# Designing a minibinder for FabG

The target is the archaeal 3-oxoacyl-ACP reductase FabG.

Target sequence: MCEMDLLGKTALITGATGGIGRAIVLLFAEEGGANVVINYNSAVDAANALVERVEGLGRKAIAIKADVTKKSEVDAMVQKAIEHFGRIDVLVNNAGLSKSMPILDLDEKTWDLVVDTSLKGTYLVTQAVAKHMVARKEGVIINMASVAGMVGETSTAPALHYNAAKQGIVAMTRTMANAFGPDIRVNAIAPGVIATGFHVKAGGSMEKVQQRSQDAVLKRPGTPEEVAHVALFLASPDSSYITGHTIVVDGGLGMP

Starting minibinder: MTEEEELEFMKENGASEEEKKAFAYKTANGIFDMVQENPEDAKKFVEKLFGVELDEFDQADLEDFVQNHDDILIDLIIEYLRQ

In silico complex, binder last:
Amino acid sequence: MCEMDLLGKTALITGATGGIGRAIVLLFAEEGGANVVINYNSAVDAANALVERVEGLGRKAIAIKADVTKKSEVDAMVQKAIEHFGRIDVLVNNAGLSKSMPILDLDEKTWDLVVDTSLKGTYLVTQAVAKHMVARKEGVIINMASVAGMVGETSTAPALHYNAAKQGIVAMTRTMANAFGPDIRVNAIAPGVIATGFHVKAGGSMEKVQQRSQDAVLKRPGTPEEVAHVALFLASPDSSYITGHTIVVDGGLGMP
Amino acid sequence: MTEEEELEFMKENGASEEEKKAFAYKTANGIFDMVQENPEDAKKFVEKLFGVELDEFDQADLEDFVQNHDDILIDLIIEYLRQ
């Protein structure tokens, strides 16, 4: 991947404190050379530790608390980021959550929580950031989707709202790419089974992740860093002819 | 009955597979709420449930697991009830 392709650039990552989001922050800073805006909602200590880690790599970071479902908080976050860095060159819409419920028990509050966090949040953050990218005629947007709902059920627990939201992000990605081109590229990443920190520490959990990964051609879970490398590629000039696309990163789990 | 007490009751009294699945959803959703409102209690409950010790500095990893890998969490709770 292109070393230092984000040097002098600013990347904003939503939901940045754990899992894939944290790996993207660290890779963008270390290999990409980016300054980073770290969005978090609740994990303030993790956000502050991540700022320190990015600064230890010789880059600049700011952590900003914002609930991506709330337009006023999103607008304030983007304003602070622009005041601090002068620009946002790369946006990674990574905030999301799942709260699985059987379809017949799925209440509206849980539907709204899940759909708003990933789907509405992607639209709100993109709207706030893209006005600055359009004004500069330059930018890259990366949306975090999922293989869930694209290629069949990947879980024992149906997640109607999560799958709908993540497929909605695939559709939004195409619309955003069309609307913001030629100056701004917009793509999505659809991860498959990714092992994170809890899976490693809880041996039984790692066994389950490995069992699910046996349906993947590569016969193992992916790592957050493997997803982050795709995000760096999509943010880099090396992907300059890719827009409107969803890149599946699942070790062959969901092959058509 | 608390979710912890209900979970132990179901384990001890041989719940059907359908009952185990229903309680696993309920338990996972309770942990989801707990991790947002009282992350220390969520950590203790998860440690007890799985017999593990989590690093105190890994609160973000616990939140990420509970909020983004709840399908795995549900499966693990079902396995706990089968023991």
């Amino acid at each position: 991947m292109c070393e230092m392709d984000l040097l002098g650039k600013t990347a904003l990552i939503t939901g940045a404190t754990g899992g894939i989001g944290r790996a993207i922050v660290l890779l963008f800073a270390e290999e990409g050379g980016a300054n980073v805006v770290i969005n978090y909602n609740s994990a303030v200590d993790a956000a502050n530790a991540l700022v320190e880690r990015v600064e230890g790599l010789g880059r600049k970071a700011i952590a900003i608390k914002a609930d991506v479902t709330k337009k006023s908080e999103v607008d304030a976050m983007v304003q602070k980021a622009i005041e601090h860095f002068g620009r946002i060159d790369v946006l990674v819409n990574n905030a999301g959550l799942s709260k699985s419920m059987p379809i017949l028990d799925l209440d509206e509050k849980t539907w709204d929580l899940v759909v708003d966090t990933s789907l509405k949040g992607t639209y709100l953050v993109t709207q706030a950031v893209a006005k600055h990218m359009v004004a500069r005629k330059e930018g890259v947007i990366i949306n975090m989707a999922s293989v869930a709902g694209m290629v069949g059920e990947t879980s024992t627990a149906p997640a109607l709202h999560y799958n709908a939201a993540k497929q909605g992000i695939v559709a939004m990605t195409r619309t955003m790419a069309n609307a913001f081109g030629p100056d701004i590229r917009v793509n999505a990443i659809a991860p498959g089974v990714i092992a994170t920190g809890f899976h490693v520490k809880a041996g039984g959990s790692m066994e389950k992740v490995q069992q699910r990964s046996q349906d993947a051609v590569l016969k193992r879970p992916g790592t957050p860093e493997e997803v982050a490398h795709v995000a760096l590629f999509l943010a880099s000039p090396d992907s300059s002819y890719i827009t409107g696309h969803t890149i599946v990163v699942d070790g062959g789990l969901g092959m058509p | 009955m608390t979710e912890e007490e209900e979970l132990e009751f179901m384990k001890e009294n041989g719940a059907s597979e359908e009952e185990k699945k229903a309680f696993a959803y309920k338990t996972a959703n309770g942990i989801f709420d707990m991790v947002q409102e009282n992350p220390e209690d969520a950590k203790k409950f998860v440690e007890k449930l799985f017999g593990v010790e989590l690093d105190e500095f890994d609160q973000a990893d616990l939140e990420d697991f509970v909020q983004n890998h709840d399908d795995i969490l549900i499966d693990l709770i079902i396995e706990y009830l089968r023991q």

Every structure and binding outcome here is computed, and none has been measured.

## Helices 2 to 4 across the target surface

What happens when the binder has proline in place of Phe50 and threonine in place of Asp70? Predicted binding is about the same, and the starting design remains the current lead. In helix 3, Pro50 gives up packing on the target's Phe198. In helix 4, Thr70 rests on the target's Ser100 but lacks the aspartate's hydrogen bonds to Ser98 and Ser100. New backbone hydrogen bonds from binder Gly51 to target Gly203 and Gly204 may offset these losses.

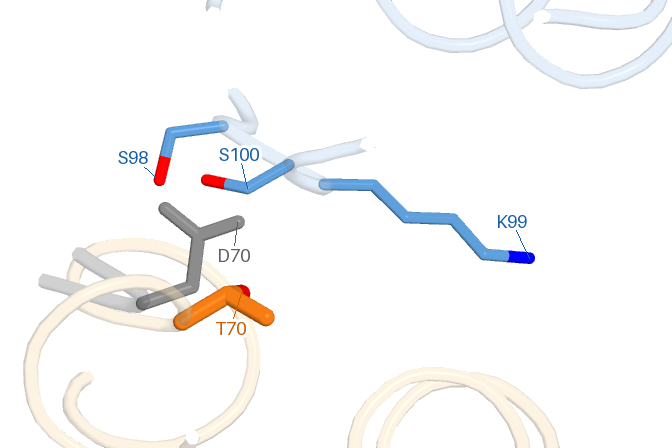
Threonine in place of Asp70 near Ser98, Lys99 and Ser100, with the old side chain gray, the new one orange and the target blue. Only one of the repeated predictions is pictured each time, with dashes for its possible hydrogen bonds; the description keeps to bonds found in a majority of the models.

How does helix 4 respond to glutamate in place of Asp61 and proline in place of Ile72? The modelled interface deteriorates. Glu61 trades a salt bridge with the target's Arg22 for backbone hydrogen bonds to its Gly197 and Phe198. Ile72 packs against target Lys208, Val209 and Arg212, whereas Pro72 lies against Ser155, and the pose shifts. Proline can also distort a helix, but either change could be responsible.

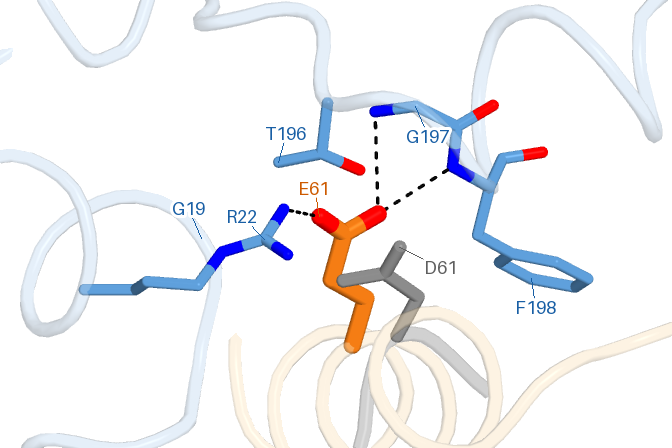
Glutamate in place of Asp61, with target Gly19, Arg22, Thr196, Gly197 and Phe198.

What about alanine in place of Lys21 and aspartate in place of Gln36, both in helix 2? This variant is less likely to bind, by the model. Position 21 has no steady target contact either way, and position 36 goes from grazing the target's Leu97 to grazing its Ser42. The effect may be indirect, since binder Asp33 loses its salt bridge to target Lys99 and binder Phe32 leaves target Leu113.

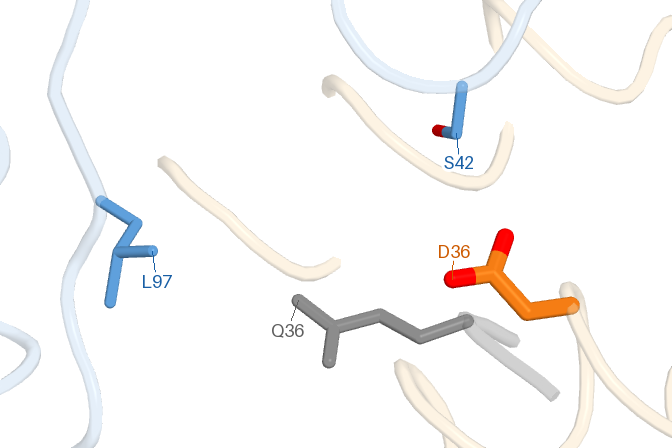
Aspartate in place of Gln36, with target Ser42 and Leu97.

Now take glutamate in place of Phe32, glutamine in place of Phe65 and tyrosine in place of Leu76: what follows? Computed binding holds level despite a shifted pose, and the lead is unchanged. Glu32 gives up most of the ring's packing on target Leu97, Lys99 and Leu113. Gln65 keeps the target's His199 but exchanges Phe198 for Thr196. Tyr76 leaves target Ser205 and Lys208 to pack on His199, Ala202 and Gly203 and hydrogen-bond to the His199 backbone, perhaps compensating.

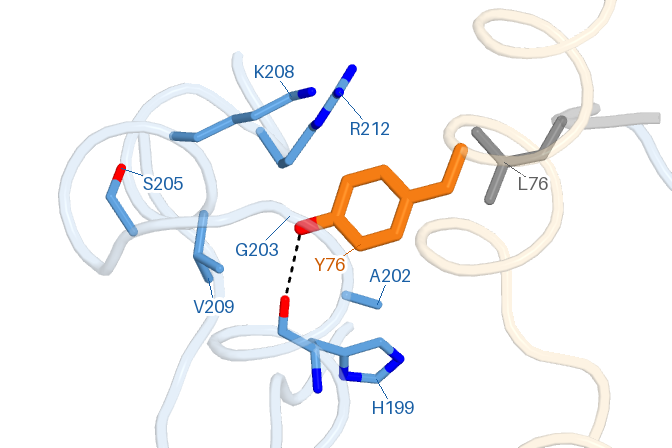
Tyrosine in place of Leu76, with target His199, Ala202, Gly203, Ser205 and Lys208.

Where do serine in place of Lys21, glutamate in place of Asp33 and tryptophan in place of Asp61 take the design? Predicted affinity falls. Position 21 still has no steady contact, and Glu33 preserves the salt bridge to target Lys99. Trp61 lies along target Thr196, Gly197 and Phe198 but cannot form a salt bridge with Arg22. Both replacements of Asp61 lose that bridge, which suggests it matters, though neither is tested alone.

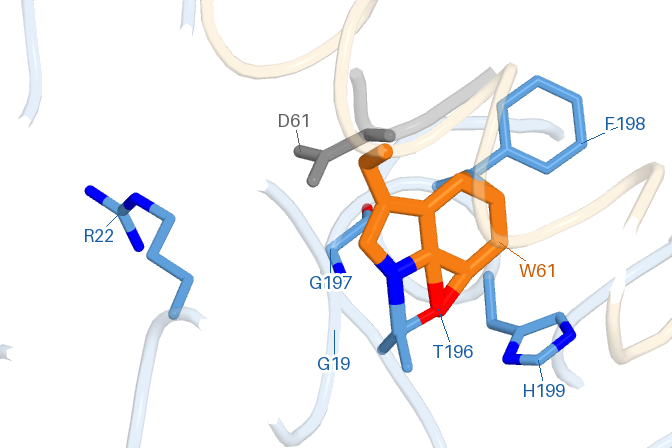
Tryptophan in place of Asp61, with target Arg22, Thr196, Gly197 and Phe198.

## Helix 3 and the target's Phe198

What comes of alanine in place of Gly30 and leucine in place of Phe50? The result is a predicted gain, and this variant becomes the current lead. Leu50 keeps the hydrophobic contact with the target's Phe198 and also packs on its Gly204. Ala30 has no steady target contact, but alanine favors a helix more than glycine does and may steady helix 2. The credit cannot be divided between them.

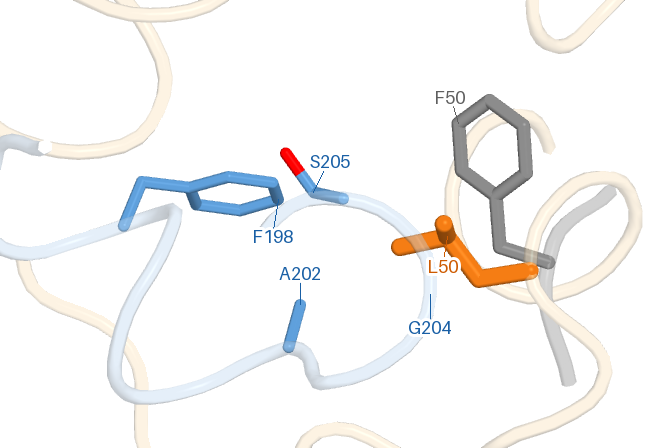
Leucine in place of Phe50, with target Phe198, Ala202, Gly204 and Ser205.

Building on that lead, what does leucine in place of Val46 do on its own? Computed binding goes up, and the change is carried forward. Its own contacts do not explain why: valine packs on the target's Phe198, while leucine only brushes it. The larger side chain may reposition the loop after helix 3, where binder Val52 gains packing on target Ala202, Phe57 on Gly197, and Glu56 forms a salt bridge with Lys201.

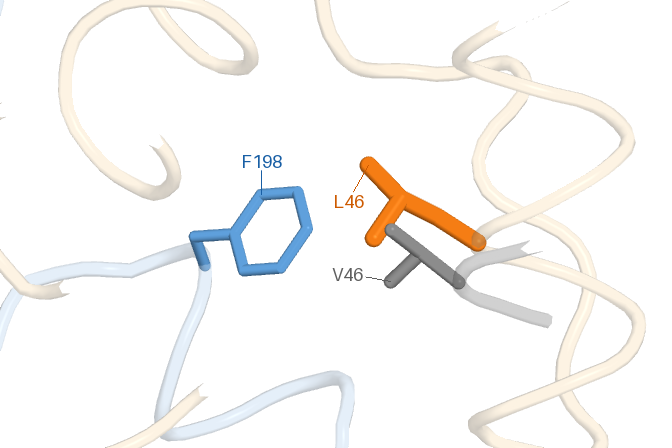
Leucine in place of Val46, with target Phe198.

## Helix 2 and the loops around the target's Pro102 and Pro158

Does phenylalanine in place of Tyr25, with serine in place of Asn38, make a difference? Predicted affinity stays about where it is, so neither change is kept. Both rings pack on the target's Ser100, Met101, Pro102, Ala157 and Pro158, suggesting that this largely nonpolar patch has little use for the hydroxyl. Position 38, in a binder loop, has no steady target contact.

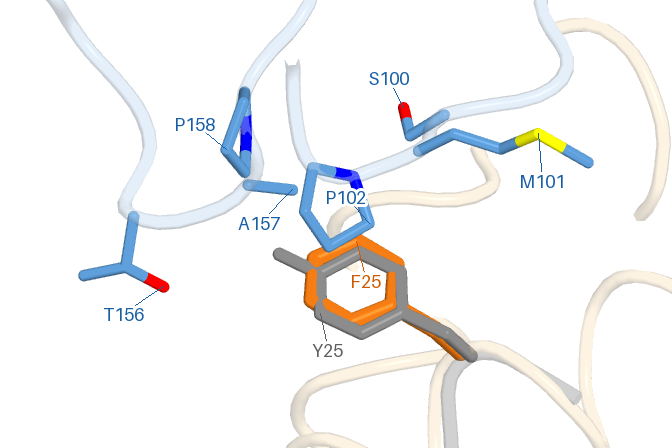
Phenylalanine in place of Tyr25, with target Ser100, Met101, Pro102, Ala157 and Pro158.

And if phenylalanine in place of Tyr25 comes with leucine in place of Phe45? The model sees no clear gain or loss, and the lead stands. Phe25 reproduces the tyrosine's packing, while neither residue at position 45, in helix 3, steadily touches the target.

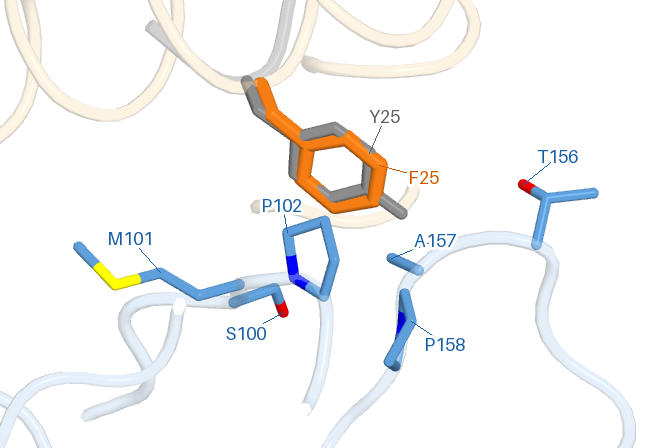
Phenylalanine in place of Tyr25, beside target Ser100 to Pro102 and Thr156 to Pro158.

How does leucine in place of Glu3 fare alongside phenylalanine in place of Tyr25? Computed binding is again level, and the variant is set aside. Position 3, in helix 1, makes no steady target contact whether charged or hydrophobic, and the ring at 25 keeps its partners.

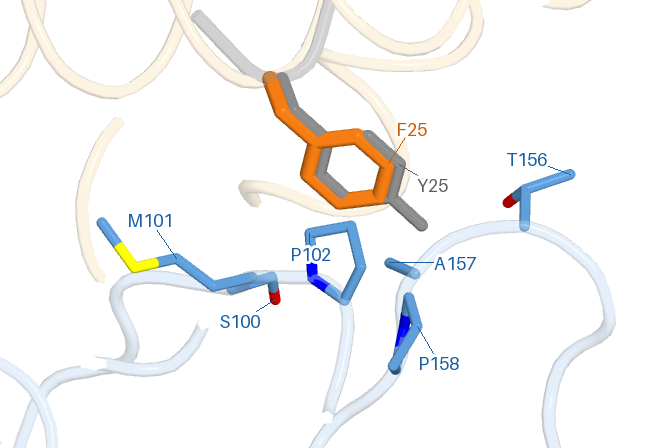
Phenylalanine in place of Tyr25, with the target loops carrying Pro102 and Pro158.

What of glutamine in place of Phe23, phenylalanine in place of Tyr25 and isoleucine in place of Leu49? The modelled interface improves, and all three changes enter the current lead. Phe25 packs as before and brings no gain in its other pairings, which points toward position 23, position 49 or the combination. Neither Gln23 nor Ile49 steadily contacts the target, so the contacts leave the gain unexplained; an adjustment within the binder's fold is possible.

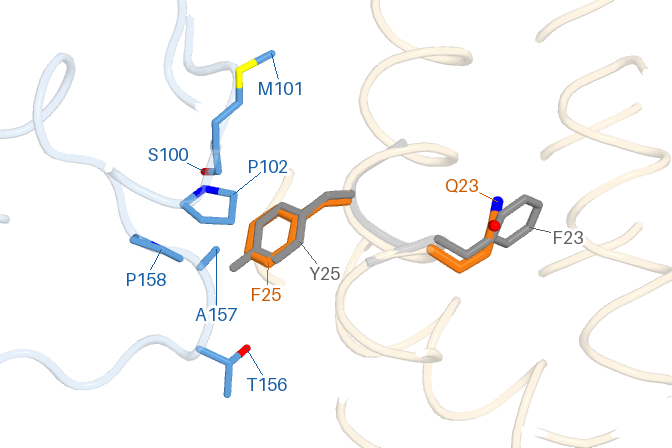
Phenylalanine in place of Tyr25 and glutamine in place of Phe23, with target Ser100 to Pro102 and Thr156 to Pro158.

## Helix 4 and the neighboring loop

What is the effect of leucine in place of Asp64 and threonine in place of Ile72? Predicted affinity falls sharply. Asp64 packs on the target's Gly18, which Leu64 hardly reaches. Thr72 hydrogen-bonds to target His199 and packs on Ser205, but abandons Lys208, Val209 and Arg212. The pose shifts, breaking binder Glu56's salt bridge with target Lys201. Together with the proline variant, this suggests that isoleucine's hydrophobic bulk helps seat helix 4, although both variants carry a second change.

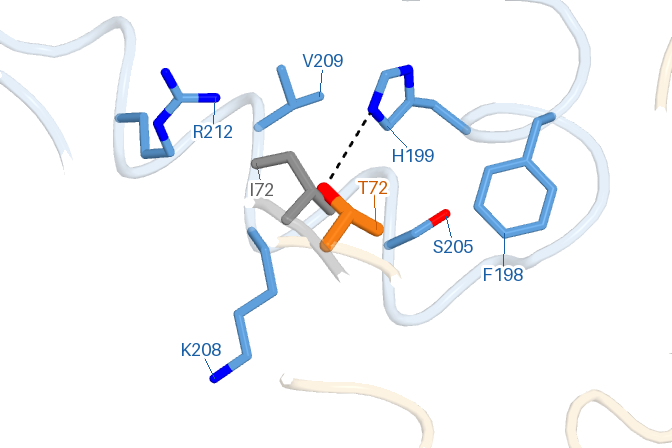
Threonine in place of Ile72, with target His199, Ser205, Lys208, Val209 and Arg212.

How do proline in place of Asp70 and asparagine in place of Leu76 compare with the lead? They bring a predicted loss. Pro70 touches target Ser98 and Ser100 without the aspartate's hydrogen bonds. Asn76 merely skims target Ala202, where leucine packs on Gly204, Ser205 and Lys208. The earlier threonine variant loses the hydrogen bonds at 70 without a net cost, so proline's backbone constraint or the thinner packing at 76 seems a likelier cause.

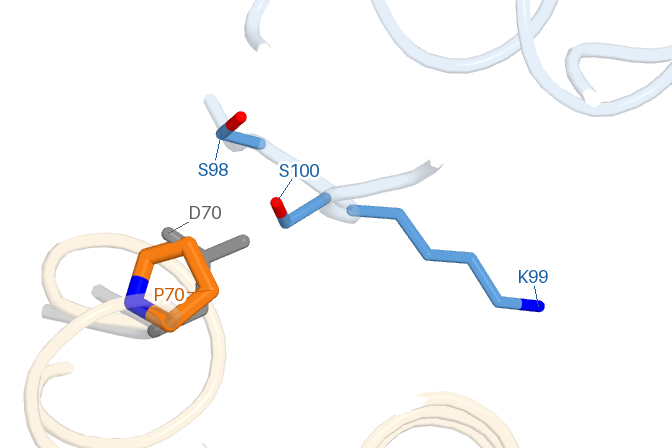
Proline in place of Asp70, with target Ser98, Lys99 and Ser100.

What happens with glutamate in place of Gln36, valine in place of Lys48 and asparagine in place of Glu53? Computed binding goes down. Glu36 still packs on the target's Ser42, position 48 has no steady contact, and Asn53 only grazes target Lys201. Elsewhere, binder Glu56 loses Lys201 and binder Ile72 loses target Lys208. Both variants with an acid at 36 rank lower, but their other changes leave the cause open.

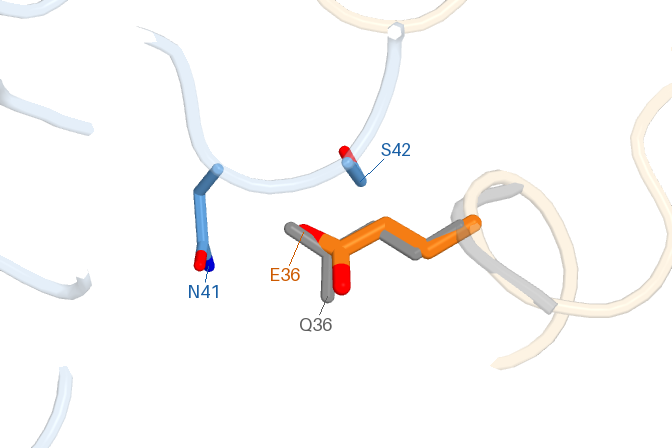
Glutamate in place of Gln36, with target Asn41 and Ser42.

How does the design take valine in place of Phe65 and histidine in place of Leu76? By the model, it becomes less likely to bind. Val65 keeps the target's Phe198 but no longer reaches His199. His76 retains packing on target Gly204 and Lys208 and hydrogen-bonds to Ser205. Binder Leu50 and Leu54 both leave Phe198, so a loosened hydrophobic cluster may outweigh the new polar contact.

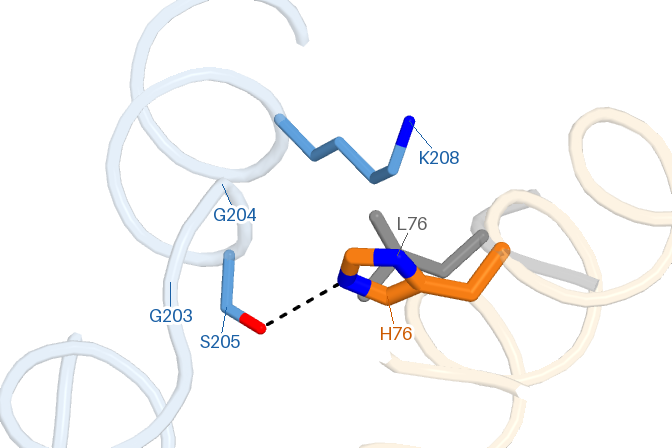
Histidine in place of Leu76, with target Gly203, Gly204, Ser205 and Lys208.

What does tryptophan in place of Asp75 do alone? The predicted loss is large, and the model cannot place the binder with confidence. Asp75 forms a salt bridge with the target's Arg212, hydrogen-bonds to its Thr156 and packs on its Lys208. A bulky, uncharged ring probably disrupts this polar arrangement, though lost charge cannot be separated from crowding.

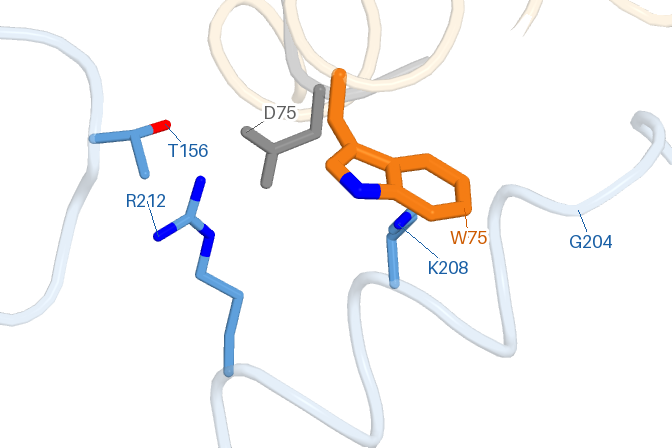
Tryptophan in place of Asp75, laid onto the earlier design's pose, with target Thr156, Gly204, Lys208 and Arg212.

What follows from alanine in place of Leu50 and methionine in place of Phe57? The modelled interface deteriorates. Ala50 only brushes the target's Phe198, and Met57 keeps Phe198 and Lys201 but loses Gly197. Binder Leu62 also leaves Phe198. Thinner coverage of that ring is a plausible cause, though the earlier proline variant shows that lost packing at 50 can be tolerated.

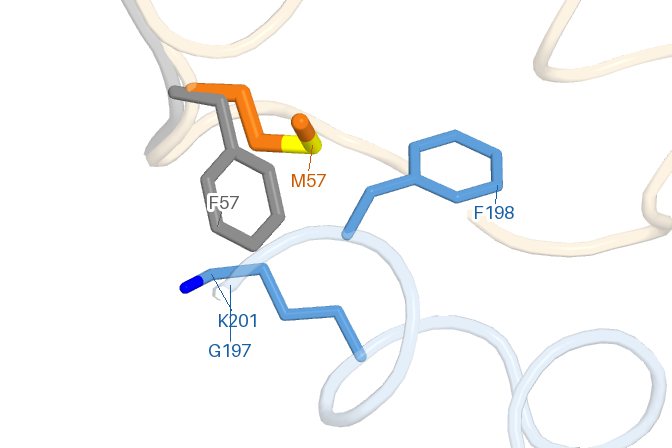
Methionine in place of Phe57, with target Gly197, Phe198 and Lys201.

## What FabG wants from a binder

The best design is the lead carrying Gln23, Phe25, Ala30, Leu46, Ile49 and Leu50. Its modelled interface is confident, and it is predicted to be far more likely to bind than the start.

Final sequence: MTEEEELEFMKENGASEEEKKAQAFKTANAIFDMVQENPEDAKKFLEKILGVELDEFDQADLEDFVQNHDDILIDLIIEYLRQ

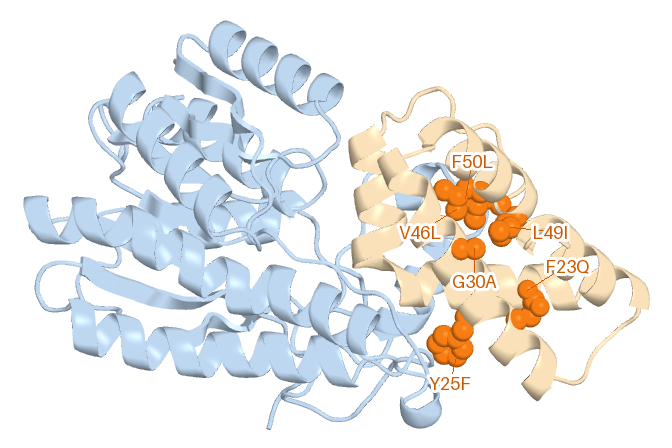
The final complex, with the target pale blue, the binder pale orange and the side chains that differ from the start as orange spheres.

The predictions favor hydrophobic cover for the target's Phe198, supplied by binder Leu50, Leu54, Phe57, Leu62 and Phe65, with leucine at 46 helping, probably indirectly. Either phenylalanine or tyrosine at binder position 25 suits the patch around target Pro102 and Pro158. Binder Ile72 and Leu76 provide nonpolar packing along the target helix that carries Lys208.

Around this packing, the predictions favor acids facing the target's basic residues. Binder Asp75, beside target Arg212, has the most direct support. Binder Asp71 also pairs with target Arg212, Asp61 with Arg22, Asp33 with Lys99, Glu56 with Lys201 and Glu79 with Lys208.

They disfavor tryptophan at binder position 75. Less certainly, since these changes come in combinations, they argue against proline in helix 4, a small polar residue at 72, replacing Asp61, acids at 36 and shrinking the side chains around target Phe198.